The target is XisI, a protein from Cyanobacteriota, and the sequence shown may be a single domain of it.

Target sequence: MDSLDNYYEVIKSILVEYAKLPYAHGKLERKLVIGEDRRNYVLLTVGELKGKRVHSCIVHLEVVGDKIWIHEDGLEDGITDDLLRAGIPQNKIVLGFYLPHIRRYTEFAVN

Starting binder, a helical design of 81 residues: SEKMKRKKEVEKLFFEANSLLRKALKKTKDPKLKKEIEELIERLTGLFKDYLESGLDEDLGTAAIPNSKRIIKRYRKFLAQ

Computed backbone of the complex, before any changes:
């Protein structure tokens, strides 16, 4: 199994579990969208709240080369601990929502 | 001022995160984890030092808050085990 297939299995497993979590408001739901090339993973909130349409990104991960880029992470505790627990090394994760000069202050890869 | 309000929050979170990292360093006997914690203390301290020396640079201050909160959440869980 190459790294792309391994990342697919890890990322999908984590995000499917988040997608199953219930909302207190029954007209909201989570949807997991996976690109056909298995590189982009988007967890969305969709539905209706107080008569207004909701469509927002909770998490956006992208596999670029041999690393997992986190472009958006709106989870309460973040997604990084889930990735680490699943065996993804720190040096294979990039906090893409930070500018490059900030990333060097973290335990994750700069690029 | 907003700049001073942010400085107080950055300081509070830095000292809490640093305290938790130092407790975790004393708790663990795993050499790989010890090295990871030592490096993280260095990087967290470096961010705080650079923030203060830069005259409270907005980008550094804005990033320091979530960076410290991530560390706090992780090592509170680690220490509770």
């Amino acid at each position: 199994m190459d790294s792309l297939d391994n990342y697919y299995e890890v990322i999908k497993s984590i995000l499917v579990e988040y997608a199953k979590l219930p909302y207190a408001h029954g007209k909201l739901e989570r949807k997991l969208v996976i690109g056909e090339d298995r590189r982009n993973y988007v967890l969305l909130t969709v539905g209706e709240l107080k008569g207004k349409r909701v469509h927002s990104c909770i998490v956006h991960l992208e596999v670029v080369g041999d690393k997992i880029w986190i472009h958006e992470d709106g989870l309460e505790d973040g997604i990084t601990d889930d990735l680490l627990r699943a065996g993804i090394p720190q040096n294979k994760i990039v906090l893409g929502f930070y500018l490059p000069h900030i990333r060097r202050y973290t335990e994750f890869a700069v690029n | 001022s907003e700049k001073m309000k942010r400085k107080k929050e950055v300081e509070k979170l830095f000292f809490e995160a640093n305290s938790l990292l130092r407790k975790a360093l004393k708790k663990t006997k795993d050499p790989k984890l010890k090295k990871e914690i030592e490096e993280l203390i260095e990087r967290l301290t470096g961010l705080f030092k650079d923030y203060l020396e830069s005259g409270l640079d907005e980008d550094l201050g804005t990033a320091a808050i979530p960076n410290s909160k991530r560390i706090i959440k992780r090592y509170r869980k680690f220490l509770a085990q």

The site spans the target's D77 to R85, rich in charged residues, and L95 to F108, largely loop with several aromatic side chains. The binder's helices 2 and 3 face it. All structures and binding effects here are computed, and however reasonable they look, none has been measured. Each mutant is made from the running best, initially the starting binder, and compared with it.

Problem: Binder E36 grazes target Q90, D59 grazes target H101 and I102, and N67 grazes target Y98, Y105 and T106. How does E36->K + D59->E + N67->A fare?

Solution: It is far inferior by the score. No reliable binding pose emerges, and the blame cannot be assigned to any one mutation.

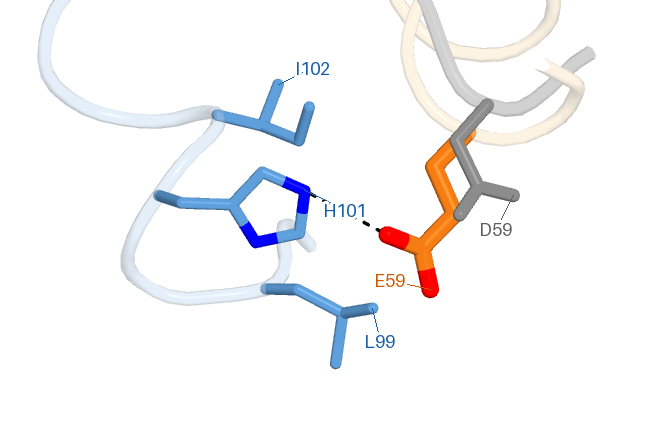
D59->E beside target L99, H101 and I102, with the old side chain gray, the new one orange and the target blue. The close-ups each come from a single predicted structure, whose polar contacts are dashed; the description keeps to bonds found in a majority of the models.

Problem: D59, on helix 3, lies lightly against target H101 and I102. What does D59->L do?

Solution: It is predicted to be harmful. Leucine only brushes target L99 and I102. Binder K73 gains a salt bridge to target D81, but A63 loses its packing against target I102. The added hydrophobic surface apparently finds little to cover.

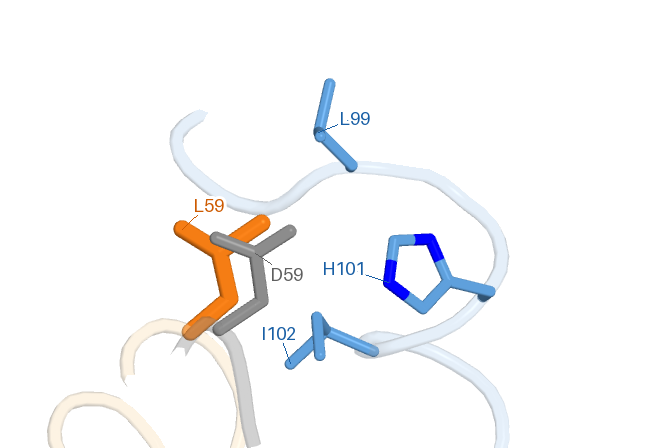
D59->L with target L99, H101 and I102.

Problem: N67, on helix 3, skims target Y98, Y105 and T106. What follows from N67->L?

Solution: The mutant is far inferior by the score and has no dependable pose. Leucine is similar in size but its side chain cannot hydrogen-bond, so this spot may need a polar group.

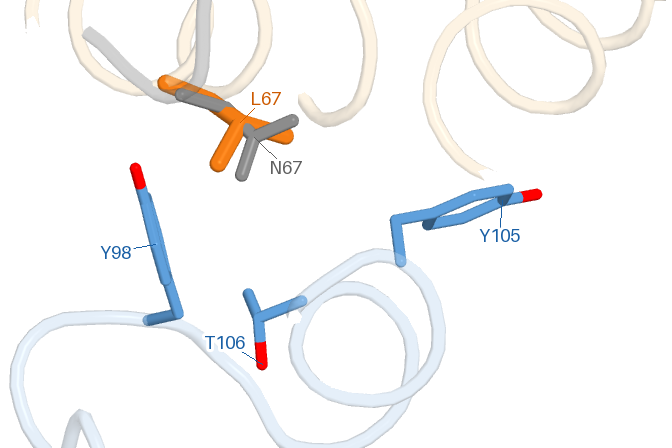
N67->L with target Y98, Y105 and T106.

Problem: G46, on helix 2, hardly reaches target Y105. How does G46->A compare?

Solution: It is superior by the score and becomes the running best. Alanine packs against target Y105. Its methyl group probably supplies that contact while also steadying the helix.

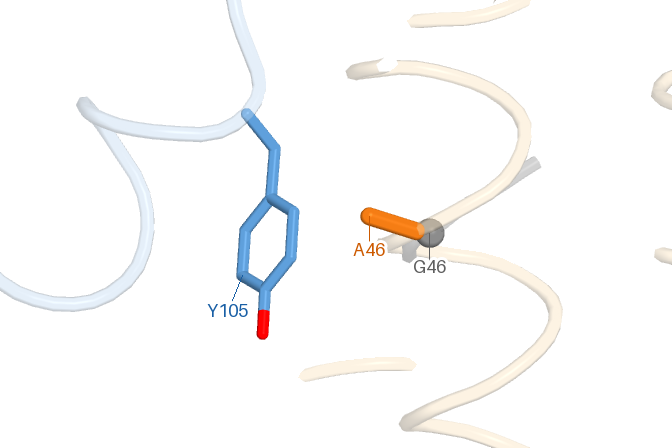
G46->A with target Y105.

Problem: L60, on helix 3, rests against target I102 and Y105. What is the effect of L60->R?

Solution: It is predicted to be very harmful. Arginine hydrogen-bonds to target Y105 but brings its positive charge close to target R104. Repulsion and lost hydrophobic packing likely outweigh the new bond.

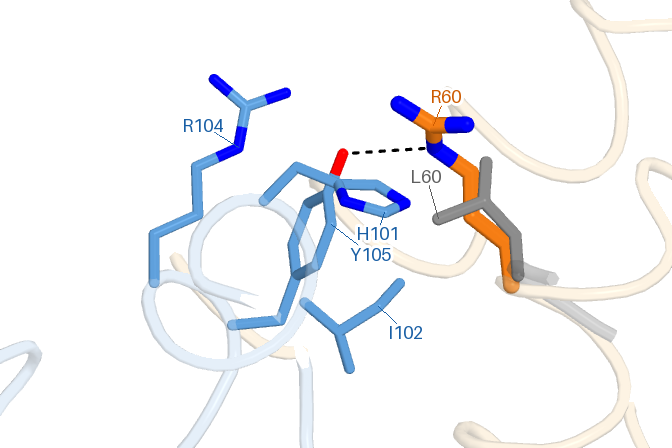
L60->R with target H101, I102, R104 and Y105.

Problem: K73, on helix 3, packs against target D77 and forms a salt bridge with it. How does K73->A fare?

Solution: By the score, it is inferior. Alanine scarcely reaches target D77, although binder R43 gains a hydrogen bond to the backbone of target R104. Losing the salt bridge is the probable cost in this design.

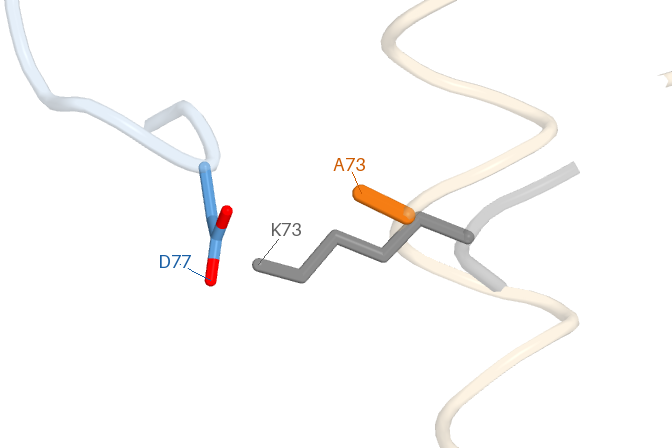
K73->A with target D77.

Problem: P66, within helix 3, makes faint contact with target Y98. What does P66->G do?

Solution: It is predicted to be helpful and is carried forward. Glycine's contact is just as faint, but binder N67 now hydrogen-bonds to target Y98, while A63 loses its packing on target I102. Proline distorts helices, so its removal may let N67 settle into place.

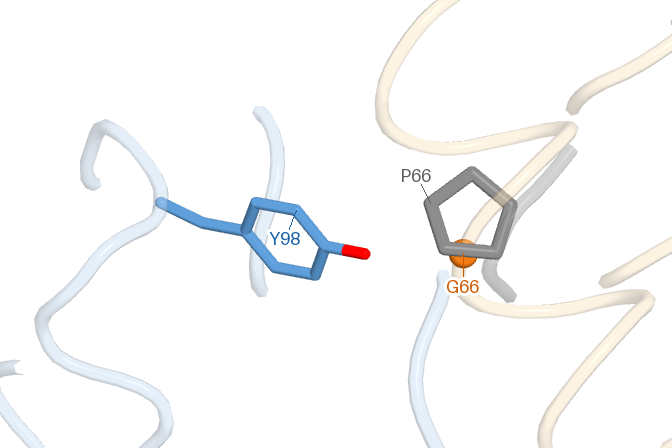
P66->G with target Y98.

Problem: E36 brushes target Q90, and T62 brushes target Y98. R70 forms a salt bridge with target E107 and leans on target F108. What about E36->Y + T62->V + R70->K?

Solution: This mutant is far inferior by the score, with no trustworthy pose. Lysine may be a poor substitute for arginine's broad, flat charged group, but either other mutation could be responsible.

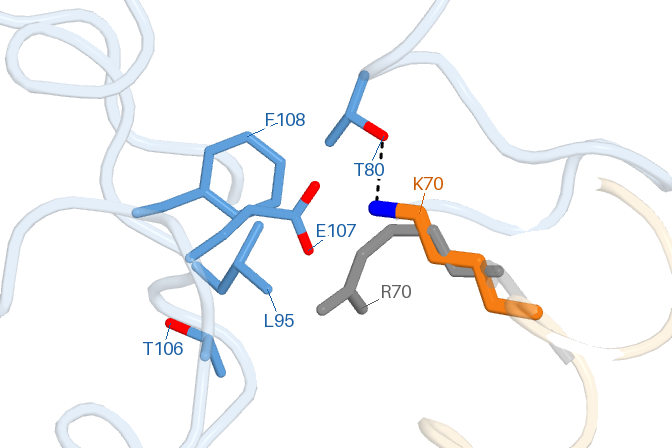
R70->K with target T80, L95, T106, E107 and F108.

Problem: R74, on helix 3, forms salt bridges with target D81 and E107. How does R74->Y compare?

Solution: It is predicted to be very harmful, and no convincing pose remains. Uncharged tyrosine cannot form either salt bridge, which probably explains the loss.

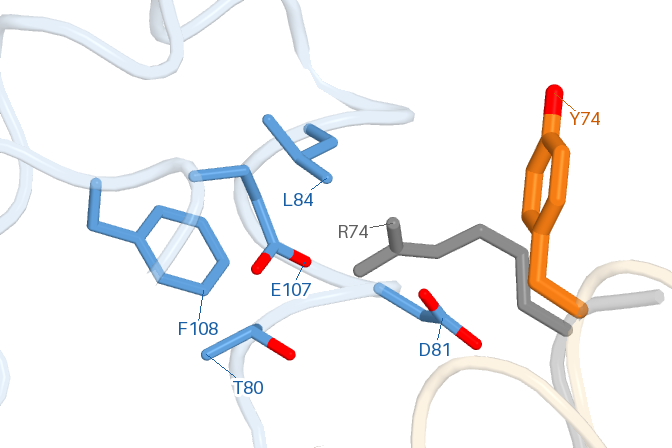
R74->Y with target T80, D81, L84, E107 and F108.

Problem: N67 now hydrogen-bonds to target Y98. What happens with N67->Y?

Solution: The score places it far below the running best, and the pose is uncertain. Tyrosine has a hydroxyl, but its bulky ring probably cannot put it where asparagine's amide sits.

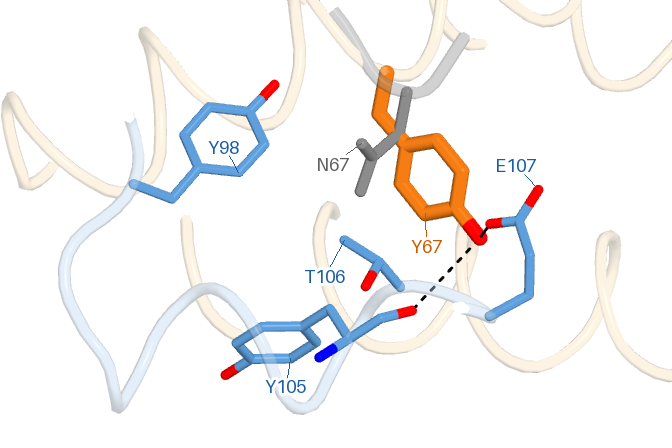
N67->Y with target Y98, Y105, T106 and E107.

Problem: R74 pairs with the target's acidic D81 and E107. What does R74->L do?

Solution: It is far inferior by the score and yields no reliable pose. An aliphatic side chain serves no better than an aromatic one, suggesting that the positive charge matters.

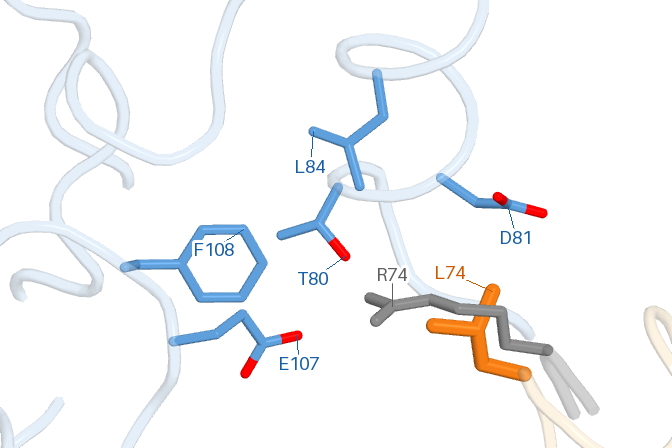
R74->L with target T80, D81, L84, E107 and F108.

Problem: R22, on helix 1, has no lasting target contact. L47, on helix 2, packs against target Y105, and K73 now packs against target D77 without a salt bridge. How does R22->Y + L47->V + K73->A fare?

Solution: The combination is superior by the score, and all three mutations enter the running best. Y22 makes no lasting contact, while V47 and A73 retain the packing. Binder R43 gains a hydrogen bond to the backbone of target R104, R74 packs against target D81, and K77 forms a salt bridge with target D77. That bridge may make K73 dispensable, but no single mutation can be credited.

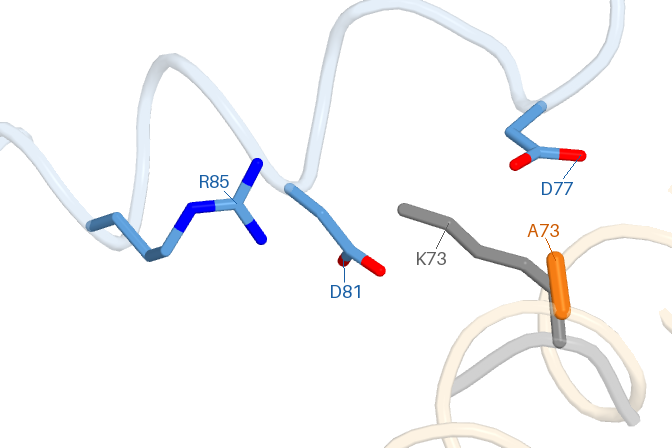
K73->A with target D77, D81 and R85.

Problem: D50, on helix 2, both packs against and hydrogen-bonds to target Y105. What is the effect of D50->E?

Solution: It is predicted to be very harmful. Glutamate keeps the packing but loses the hydrogen bond, and binder R43 loses its bond to the backbone of target R104. The extra carbon probably misplaces the carboxylate.

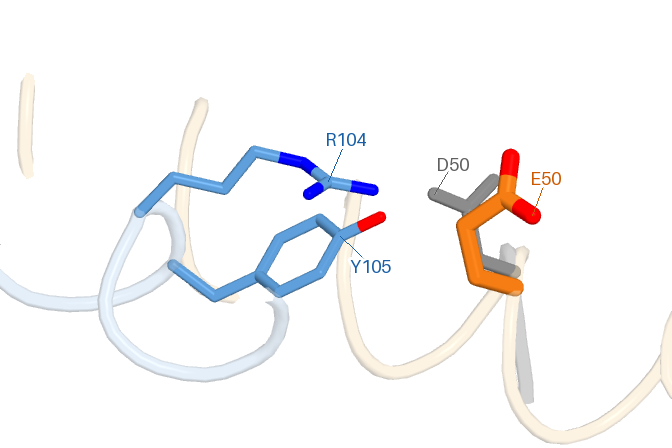
D50->E with target R104 and Y105.

Problem: A63, on helix 3, sits against target Y98. How does A63->G compare?

Solution: It is far inferior by the score and lacks a credible pose. Removing the methyl group likely costs packing, and another glycine so near G66 may loosen the helix.

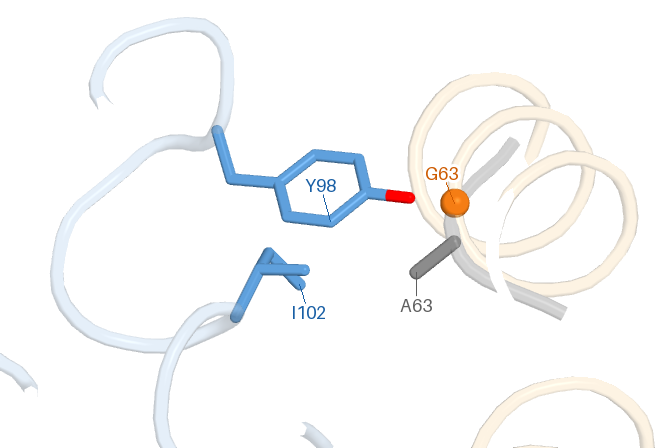
A63->G laid onto the earlier design's pose, with target Y98 and I102.

Problem: N67 hydrogen-bonds to target Y98 and the backbone of target Y105. What follows from N67->M?

Solution: The mutation is predicted to be very harmful. Methionine packs against target E107 but makes neither bond. Binder K77 gains a salt bridge to target D81, while R43 loses its packing on target Y105 and T106 and its bond to the backbone of target R104. The amide seems to hold this loop in register.

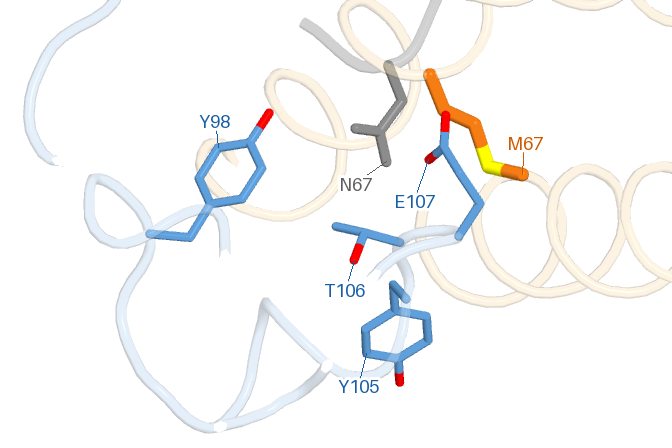
N67->M with target Y98, Y105, T106 and E107.

Problem: V47 packs against target Y105, N67 hydrogen-bonds to target Y98 and the Y105 backbone, and A73 rests on target D77. What does V47->F + N67->I + A73->K do?

Solution: By the score, it is far inferior. F47 still packs against target Y105, I67 packs against target Y98 and T106, and K73 bonds to target D77 and the E76 backbone. Binder A63 and R74 gain contacts, while R43 and A46 lose some. The missing N67 hydrogen bonds are a likely cause, though the mutations are not separated.

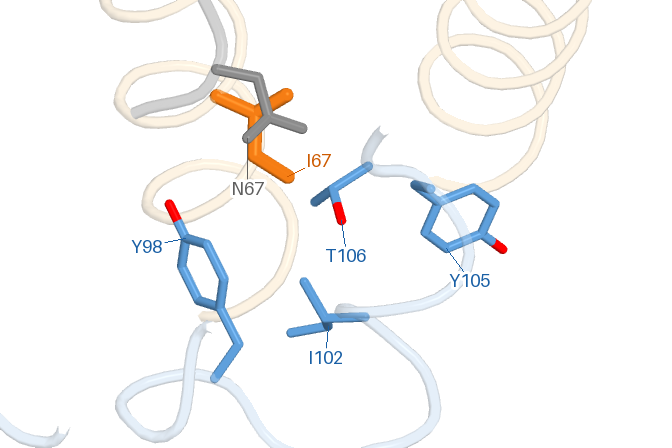
N67->I with target Y98, I102, Y105 and T106.

Problem: A46 packs against target Y105. How does A46->L fare?

Solution: It is predicted to be harmless but no gain, so alanine stays. Leucine packs against the same ring, suggesting that a methyl group already provides the useful contact.

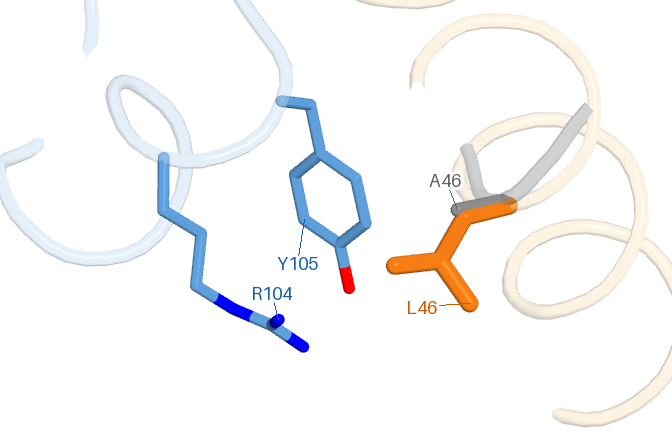
A46->L with target R104 and Y105.

Problem: R43, on helix 2, hydrogen-bonds to the backbone of target R104 and T106 and packs against target Y105 and T106. What about R43->K?

Solution: It is superior by the score and becomes the running best. Lysine makes the same contacts, so they do not explain the gain.

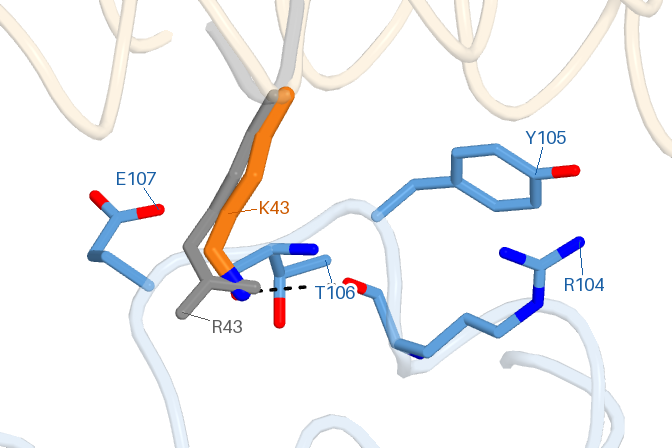
R43->K with target R104, Y105, T106 and E107.

The overall best carries R22->Y + R43->K + G46->A + L47->V + P66->G + K73->A. It is far superior to the start by the score, and its interface is predicted with confidence.

Final sequence: SEKMKRKKEVEKLFFEANSLLYKALKKTKDPKLKKEIEELIEKLTAVFKDYLESGLDEDLGTAAIGNSKRIIARYRKFLAQ

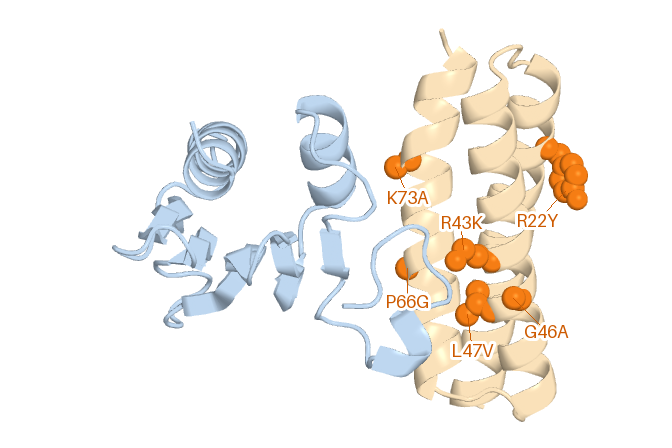
The final complex, with the target pale blue, the binder pale orange and side chains that differ from the start as orange spheres.

The predictions favor a binder that surrounds target Y105 with nonpolar side chains: alanine or leucine at 46, valine or leucine at 47, and leucine at 60. Binder A63 supplies a methyl group against target Y98, and L40 packs against target E107. They also favor precisely placed polar groups: lysine at 43 for the target's loop backbone, aspartate at 50 for target Y105 and R104, and asparagine at 67 for target Y98 and the Y105 backbone. Binder R70, R74 and K77 provide positive charge for target E107, D81 and D77.

The predictions disfavor nonpolar or aromatic replacements at binder positions 67 and 74, leucine at 59, arginine at 60, a longer acid at 50, glycine at 46 or 63, and proline at 66.